# Side-chain choices in a minibinder against 7,8-dihydroneopterin aldolase

The target was 7,8-dihydroneopterin aldolase from Oceanospirillales, an enzyme of folate biosynthesis.

Target sequence: MDKVLIEQLEVSTVIGVYEWEKQQPQPLIIDLAMDIDCTAAMQSDDLTDALDYAKVAELVTQYCNKEQFQLLEKLAGELIRLIFTEFSVAAVKIKIRKPQAIENGIAAVECFRTREQMN

The starting design, a 64-residue minibinder: GEEEEAEDQAFIARFFVVSRKYVRNPDDGDIRAEHRRMHKEYIKVLERARRRRKERERREREQQ

Here is the predicted structure of the unmutated complex.
Amino acid sequence: MDKVLIEQLEVSTVIGVYEWEKQQPQPLIIDLAMDIDCTAAMQSDDLTDALDYAKVAELVTQYCNKEQFQLLEKLAGELIRLIFTEFSVAAVKIKIRKPQAIENGIAAVECFRTREQMN
Amino acid sequence: GEEEEAEDQAFIARFFVVSRKYVRNPDDGDIRAEHRRMHKEYIKVLERARRRRKERERREREQQ
């Protein structure tokens, strides 16, 4: 299946289980891979036949700015659900990195769902 | 105080810049070492912010 990618999308989100994490947003870095058939857009060169990745990035960024979560897993699930609600993609893979979370590595979650799995 | 809080916020901003660079360059030993060093100071900054918040809350209760 063809994919449309957004790599290293930087967002700010209030996230974490500790009280001091709830006082200010923290940076997260998101990779998205969205399964979509690009055949029509390849032939028409028309944006209406393509996934508007700028709109995806804008929606994800705004959602992260407005919402609060404790777990990266919960954020990942809500973002996958949001993308399925707003765009006609068959599957979504999301990776969310929280580099400030641990001293000596990069904490991340990586989740994949098909539209059928969300039903 | 206000000066310490402003300095701590400036440090957090610098640390988050380094943390984003670390994601982009995970194999760069200098960036990794800088991230690790700054993370230790970040924990101290968070503890100071917590102490300042508790002190403000105590003062507000005493004024009521």
């Amino acid at each position: 299946m063809d994919k449309v990618l957004i790599e290293q999308l930087e967002v700010s989100t209030v996230i974490g289980v500790y009280e001091w994490e709830k006082q200010q947003p923290q940076p997260l870095i998101i990779d998205l891979a969205m399964d979509i058939d690009c055949t029509a857009a390849m032939q028409s060169d028309d944006l209406t036949d393509a996934l508007d990745y700028a709109k995806v990035a804008e929606l994800v960024t705004q959602y992260c700015n407005k919402e609060q979560f404790q777990l990266l897993e919960k954020l990942a699930g809500e973002l996958i659900r949001l993308i399925f609600t707003e765009f006609s993609v068959a599957a979504v893979k999301i990776k969310i990195r929280k580099p400030q979370a641990i001293e000596n590595g990069i904490a991340a979650v990586e989740c994949f769902r098909t539209r059928e799995q969300m039903n | 105080g206000e000066e310490e809080e402003a300095e701590d916020q400036a440090f957090i901003a610098r640390f988050f810049v380094v943390s984003r660079k670390y994601v982009r360059n995970p194999d760069d030993g200098d960036i990794r070492a800088e991230h690790r060093r700054m993370h230790k100071e970040y924990i101290k900054v968070l503890e100071r912010a917590r102490r300042r918040r508790k002190e403000r809350e105590r003062r507000e209760r005493e004024q009521q």

The site on the target had three parts: a helix and adjoining loop carrying E19, W20, Q23 and Q24; a strand surface including E10, Q26, P27 and I29; and a loop running from P99 to I106. The binder met it with two helices.

All structures and effects described here were computed, with none measured in the laboratory. Each round mutated the best design so far and was judged against it, and mutations were carried forward only when the variant came out ahead.

## Round 1: R24T/H35L

With R24T/H35L, the starting design was predicted to bind far more weakly. Binder R24, on helix 1, had formed a salt bridge with target E10, while H35, on helix 2, had hydrogen-bonded to the backbone of target P99 and E103. Threonine has no charge and a leucine side chain cannot hydrogen-bond, so either change could have hurt. The variant could not be placed reliably on the target.

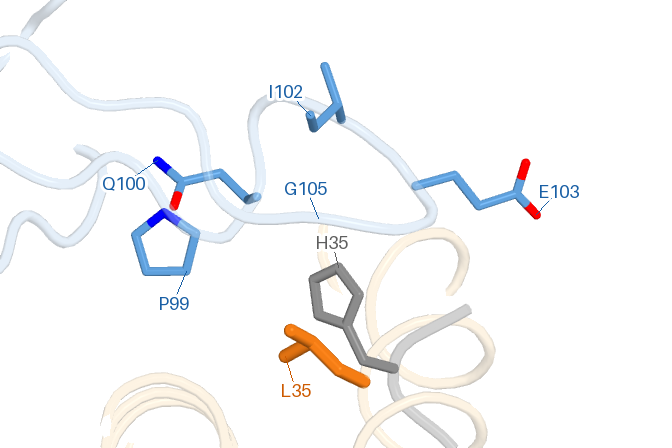
H35L beside target P99, Q100 and E103, with the old side chain in gray, the new one in orange and target residues in blue. Only one of the repeated predictions is pictured each time, with dashes for its possible hydrogen bonds; the text goes by what most predictions agree on, which may be fewer bonds.

## Round 2: R20S/R50L

R20S/R50L came out ahead in the prediction and was kept. On helix 1, R20 had lain against target E10 and I29, pairing its charge with E10; serine hydrogen-bonded to E10 instead. On helix 2, R50 had lacked a lasting partner, whereas leucine rested against target E19.

Binder I12, F16 and S19 also gained contacts with target Q24, S12 and Q100, respectively, although binder R24 lost its salt bridge. Shorter side chains may have let the helices settle better, but neither mutation could be credited alone.

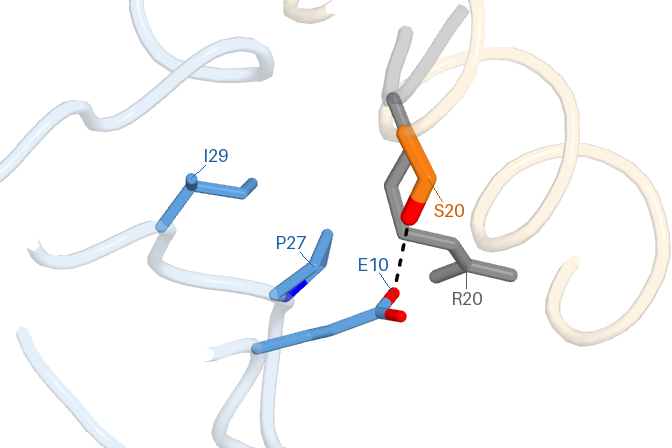
R20S with target E10, P27 and I29.

## Round 3: Y42W

The predicted effect of Y42W, on helix 2, was positive, and the mutation was carried forward. Tyrosine had touched and hydrogen-bonded to target Q100. Tryptophan gave up the bond but stayed against Q100 and also reached target W20 and Q26. Its larger ring thus spanned all three parts of the site, which probably outweighed both the missing bond and the loss of binder K40's salt bridge to target E103.

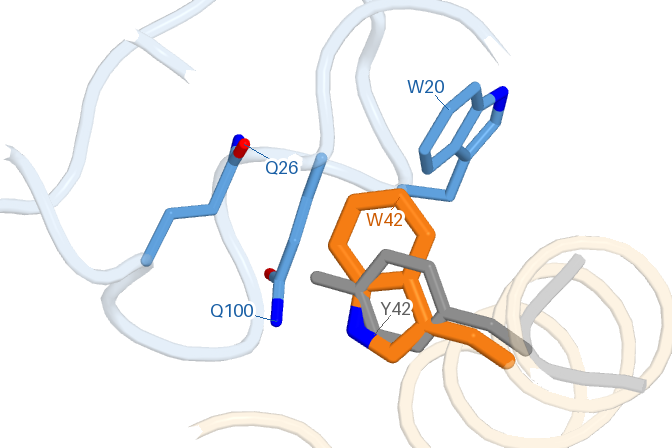
Y42W with target W20, Q26 and Q100.

## Round 4: F16R

The F16R variant was predicted to bind more tightly and became the best design so far. This helix 1 phenylalanine had lain along target P25, Q26 and P27. Arginine retained the P27 contact and added a hydrogen bond to the backbone of P25, suggesting that a long stem with a polar tip suited this spot. Farther away, binder E47 came into contact with target W20.

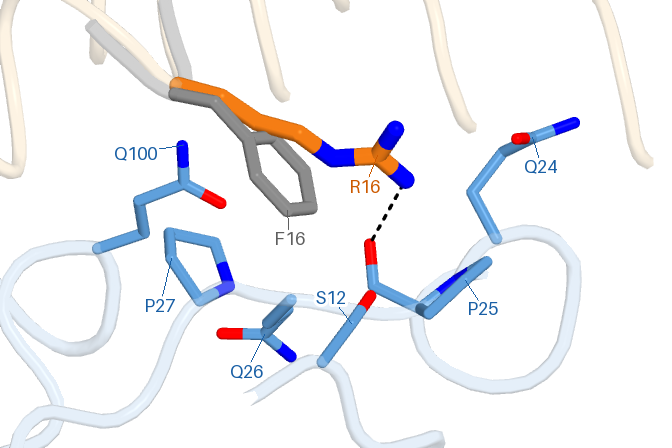
F16R with target S12, P25, Q26 and P27.

## Round 5: I43L/L50F

I43L/L50F fell behind in the prediction and was dropped. On helix 2, I43 had touched target W20, and L50 had nestled among target E19, W20 and Q23. Leucine at 43 found no consistent partner, and phenylalanine at 50 only grazed Q23. Both replacements were hydrophobic, so the trouble probably lay in their fit around target W20.

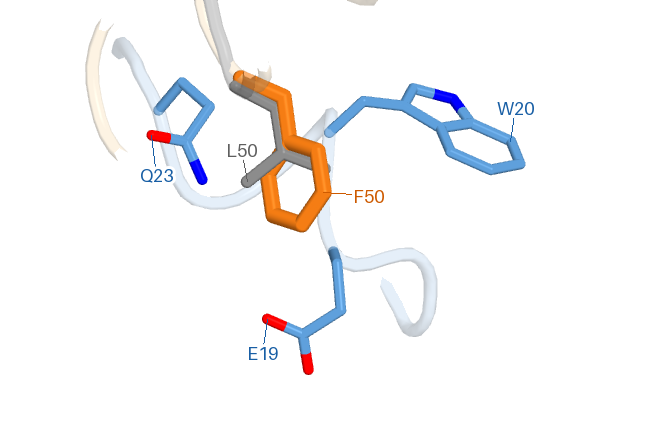
L50F with target E19, W20 and Q23.

## Round 6: V23M

V23M, on helix 1, had a negative predicted effect. Methionine touched the same target residues as valine: I29, R97, P99 and I106. However, neighboring binder residues S20 and R24 lost their polar bonds to target E10. The longer side chain may have nudged the helix from a position that compact valine allowed.

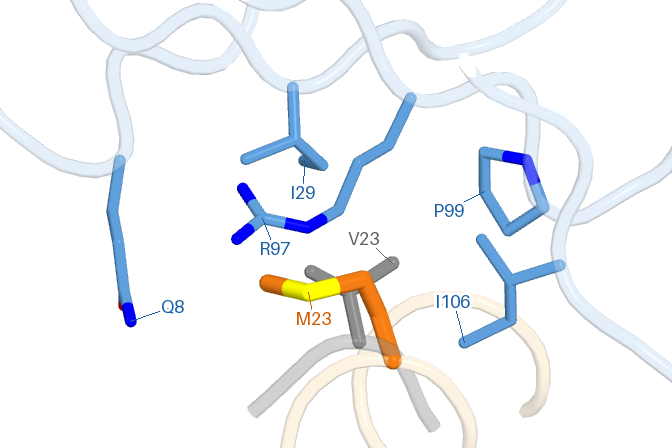
V23M with target I29, R97, P99 and I106.

## Round 7: Y22N

Y22N came out far behind in the prediction. The helix 1 tyrosine had covered target G105 and I106 and hydrogen-bonded to the G105 backbone, but asparagine scarcely reached I106. The binder shifted, and its R16 and H35 lost their bonds to the backbone of target P25 and E103, respectively. A polar group apparently could not substitute for the ring's reach and surface.

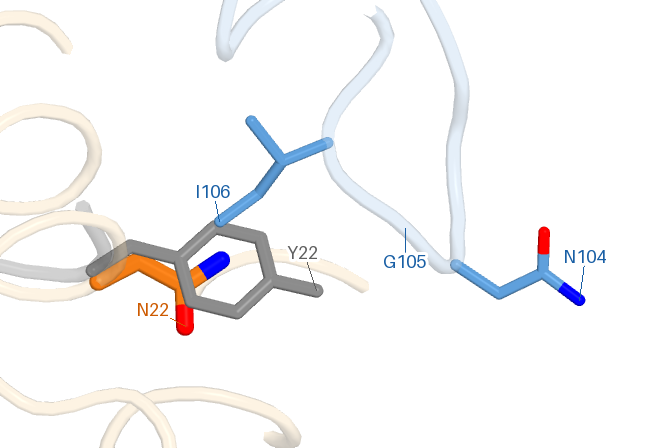
Y22N with target N104, G105 and I106.

## Round 8: R36L

Much weaker binding was predicted for R36L, and no dependable placement emerged. On helix 2, R36 had only brushed target E103 and N104, so its contacts did not explain the size of the loss. Exchanging a positive charge for a branched hydrocarbon beside acidic E103 may have contributed.

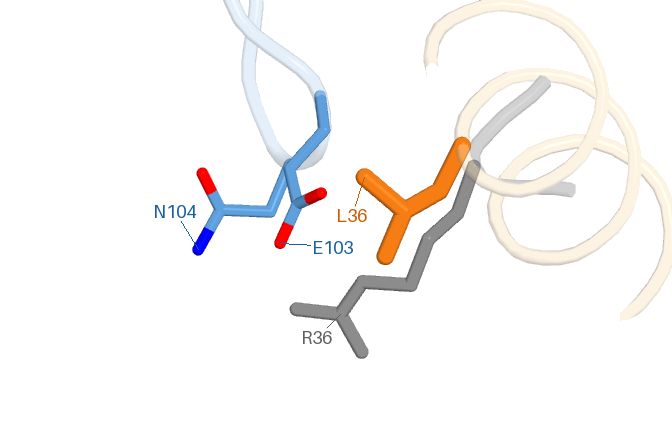
R36L, laid onto the earlier design's pose, with target E103 and N104.

## Round 9: R16L

The predicted effect of R16L was strongly negative. Leucine still touched target P27 but could not make arginine's hydrogen bond to the target P25 backbone. It also lacked the broad ring of the earlier phenylalanine, so it may have offered the advantages of neither.

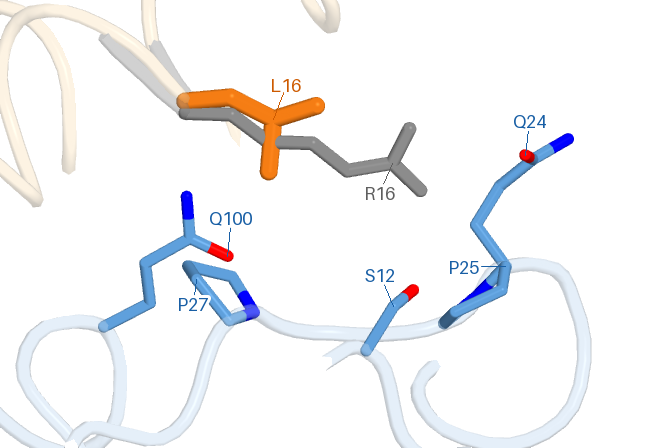
R16L with target S12, P25 and P27.

## Round 10: K40N

With K40N, on helix 2, the design was predicted to bind more weakly. Lysine and asparagine both made only marginal contact with target E103, leaving no clear local explanation. The positive charge may have helped at a distance. Elsewhere, binder S19 lost touch with target Q100, and binder R24 lost its salt bridge to target E10, which had returned in round 3.

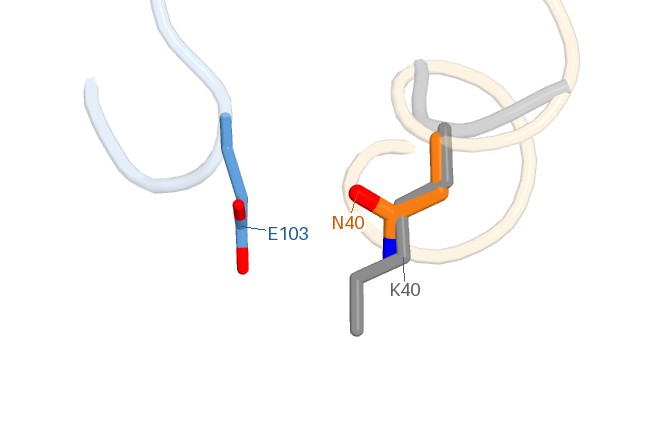
K40N with target E103.

## Round 11: H35Y

H35Y finished far behind in the prediction. Histidine had leaned on target E103 and bonded to the backbone of target P99 and E103; with tyrosine, the binder's position became uncertain. Histidine's small ring, with nitrogens that can donate and accept hydrogen bonds, probably matched this loop closely. That reading also fitted the leucine variant in round 1.

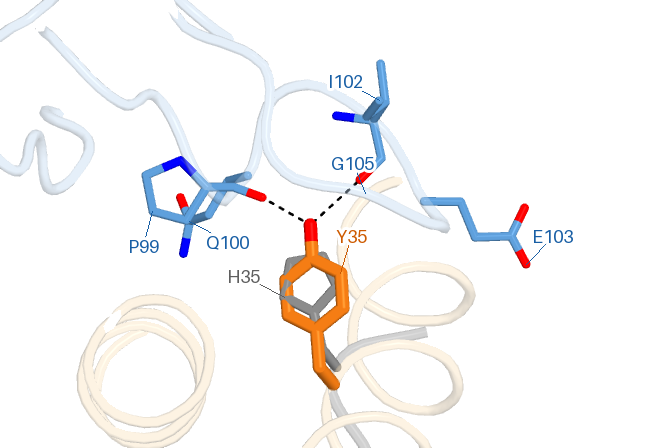
H35Y with target P99, I102, E103 and G105.

## Round 12: R36M/I43M

R36M/I43M had a negative predicted effect. Binder M36 touched target E103 and N104 more fully than arginine had, and M43 preserved isoleucine's contact with target W20. However, binder W42 and E47 both lost touch with that tryptophan. Either the missing charge or the disturbed packing could have been responsible.

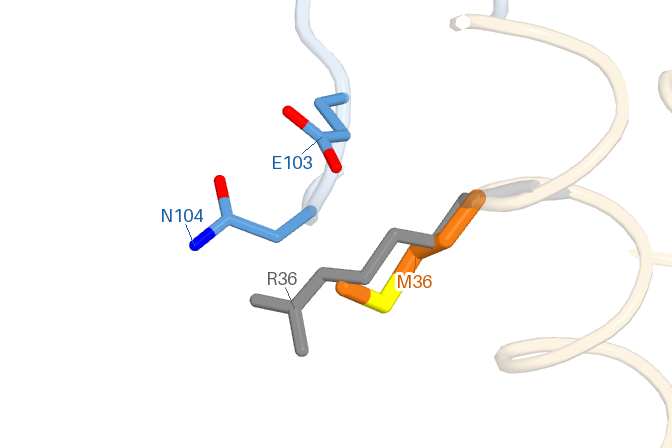
R36M with target E103 and N104.

## Round 13: L50F

On its own, L50F was predicted to weaken binding. Leucine had contacted target E19, W20 and Q23, while phenylalanine retained only E19, and binder E47 again parted from target W20. This isolated one mutation from round 5 and suggested that a rigid, flat ring fitted here less well than leucine's branched tip.

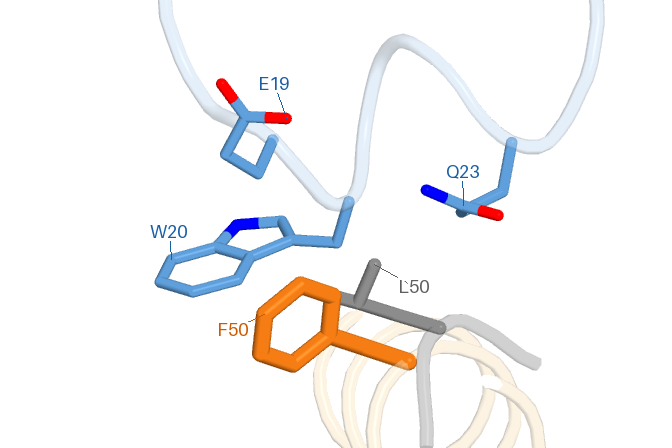
L50F beside target E19, W20 and Q23.

## Round 14: K40H/L50S

The K40H/L50S variant came out behind in the prediction. Binder H40 turned a marginal contact with target E103 into packing and a hydrogen bond, but S50 held none of leucine's contacts with target E19, W20 and Q23. Serine was plausibly too small and polar for that patch, although losing lysine's charge may also have mattered.

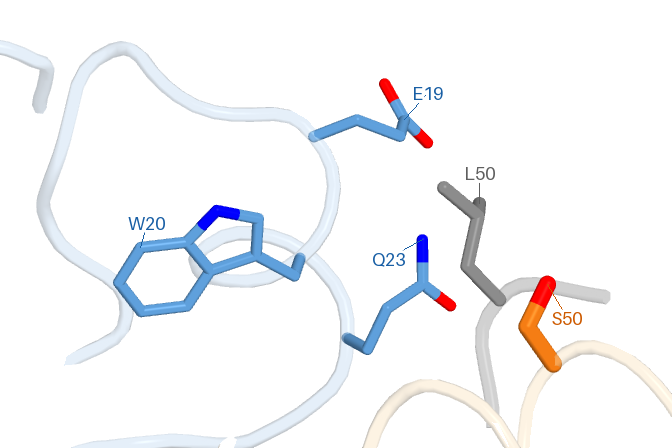
L50S with target E19, W20 and Q23.

## Round 15: R16F/S20I

R16F/S20I left predicted binding about the same and was not kept. Hydrogen bonds to target P25 and E10 gave way to packing: binder F16 lay against target S12, Q26 and P27, and binder I20 against target E10, P27 and I29. Since arginine had outperformed phenylalanine in round 4, isoleucine may have offset a loss at position 16.

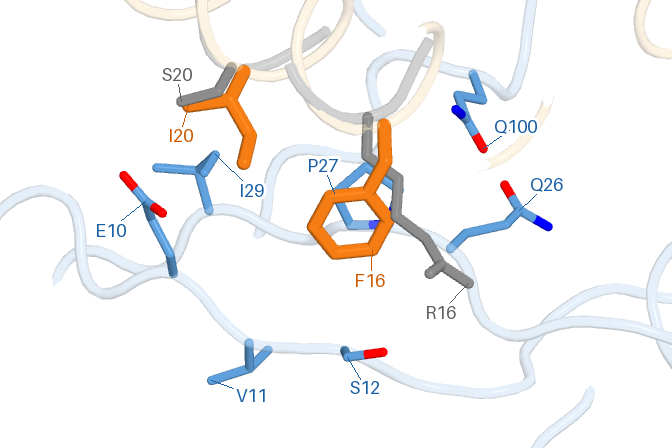
R16F/S20I with target E10, S12, Q26, P27 and I29.

## Round 16: S20I/L46G

Tighter binding was predicted for S20I/L46G, and both mutations were kept. Binder I20 rested against target E10 in place of serine's hydrogen bond. On helix 2, L46 had pressed against target W20 and Q24, whereas glycine only skimmed them and Q23. Binder W42 now reached target E21, while binder R16 lost its bond to target P25.

Removing a side chain may have let helix 2 sit closer, or isoleucine may have supplied the gain; the pair did not separate these explanations.

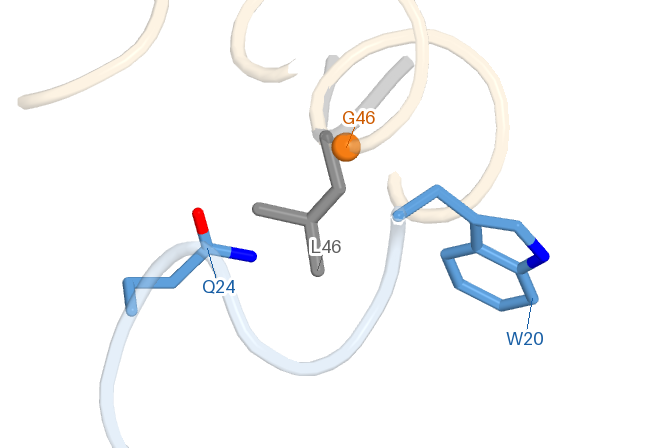
L46G with target W20 and Q24.

## Round 17: H39R/R53K

H39R/R53K, both on helix 2, came out roughly level in the prediction and was not adopted. Arginine at 39 preserved histidine's bond to the target Q100 backbone and added one to that of A101, but no longer packed against Q100. Binder H35 also lost its hold on target E103, so gains and losses may have cancelled. At binder position 53, either residue only grazed target Q23.

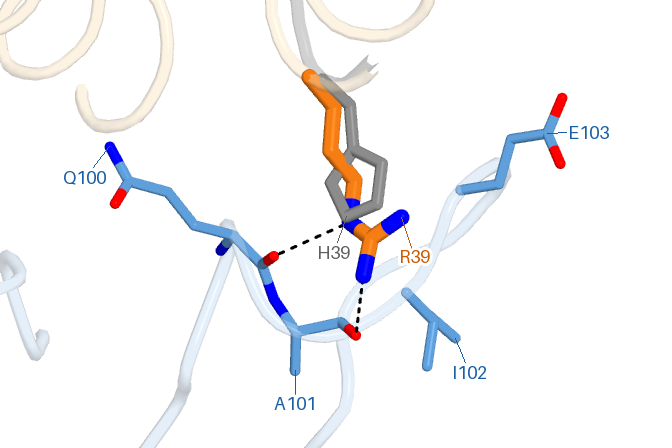
H39R with target Q100, A101, I102 and E103.

## The final design

The best design overall came from round 16. It differed from the start by F16R/R20I/Y42W/L46G/R50L and was predicted to bind far more tightly, with a confidently modelled interface.

Final sequence: GEEEEAEDQAFIARFRVVSIKYVRNPDDGDIRAEHRRMHKEWIKVGERALRRRKERERREREQQ

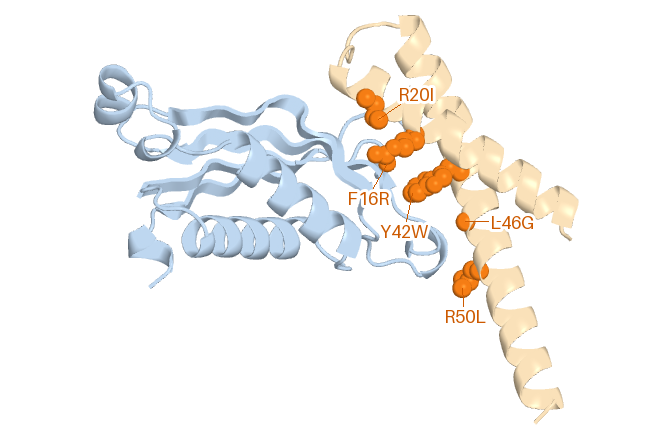
The final complex, with the target in pale blue, the binder in pale orange and side chains that differ from the start as orange spheres.

## What this target wants from a binder

Along the target's P99–I106 loop, the predictions favored side chains that hydrogen-bonded to the backbone: binder Y22, H35 and H39. Arginine was tolerated at 39 in a paired change, but every variant replacing 22 or 35 fell far behind. Compact V23 was preferred to methionine, and positively charged R36 and K40 were favored beside target E103.

Over the target's strands, the predictions favored arginine at binder position 16, which ended up against target P27 and hydrogen-bonded to target S12; leucine there fared very poorly. Binder I20 and R24 met target E10 with packing and a salt bridge.

Around target W20, the favored binder combination was a broad aromatic ring at 42, branched aliphatic residues at 43 and 50, and glycine at 46, although glycine was tested only alongside I20. The predictions argued against phenylalanine at 50 and, more generally, against changes that stripped packing from the target's tryptophan.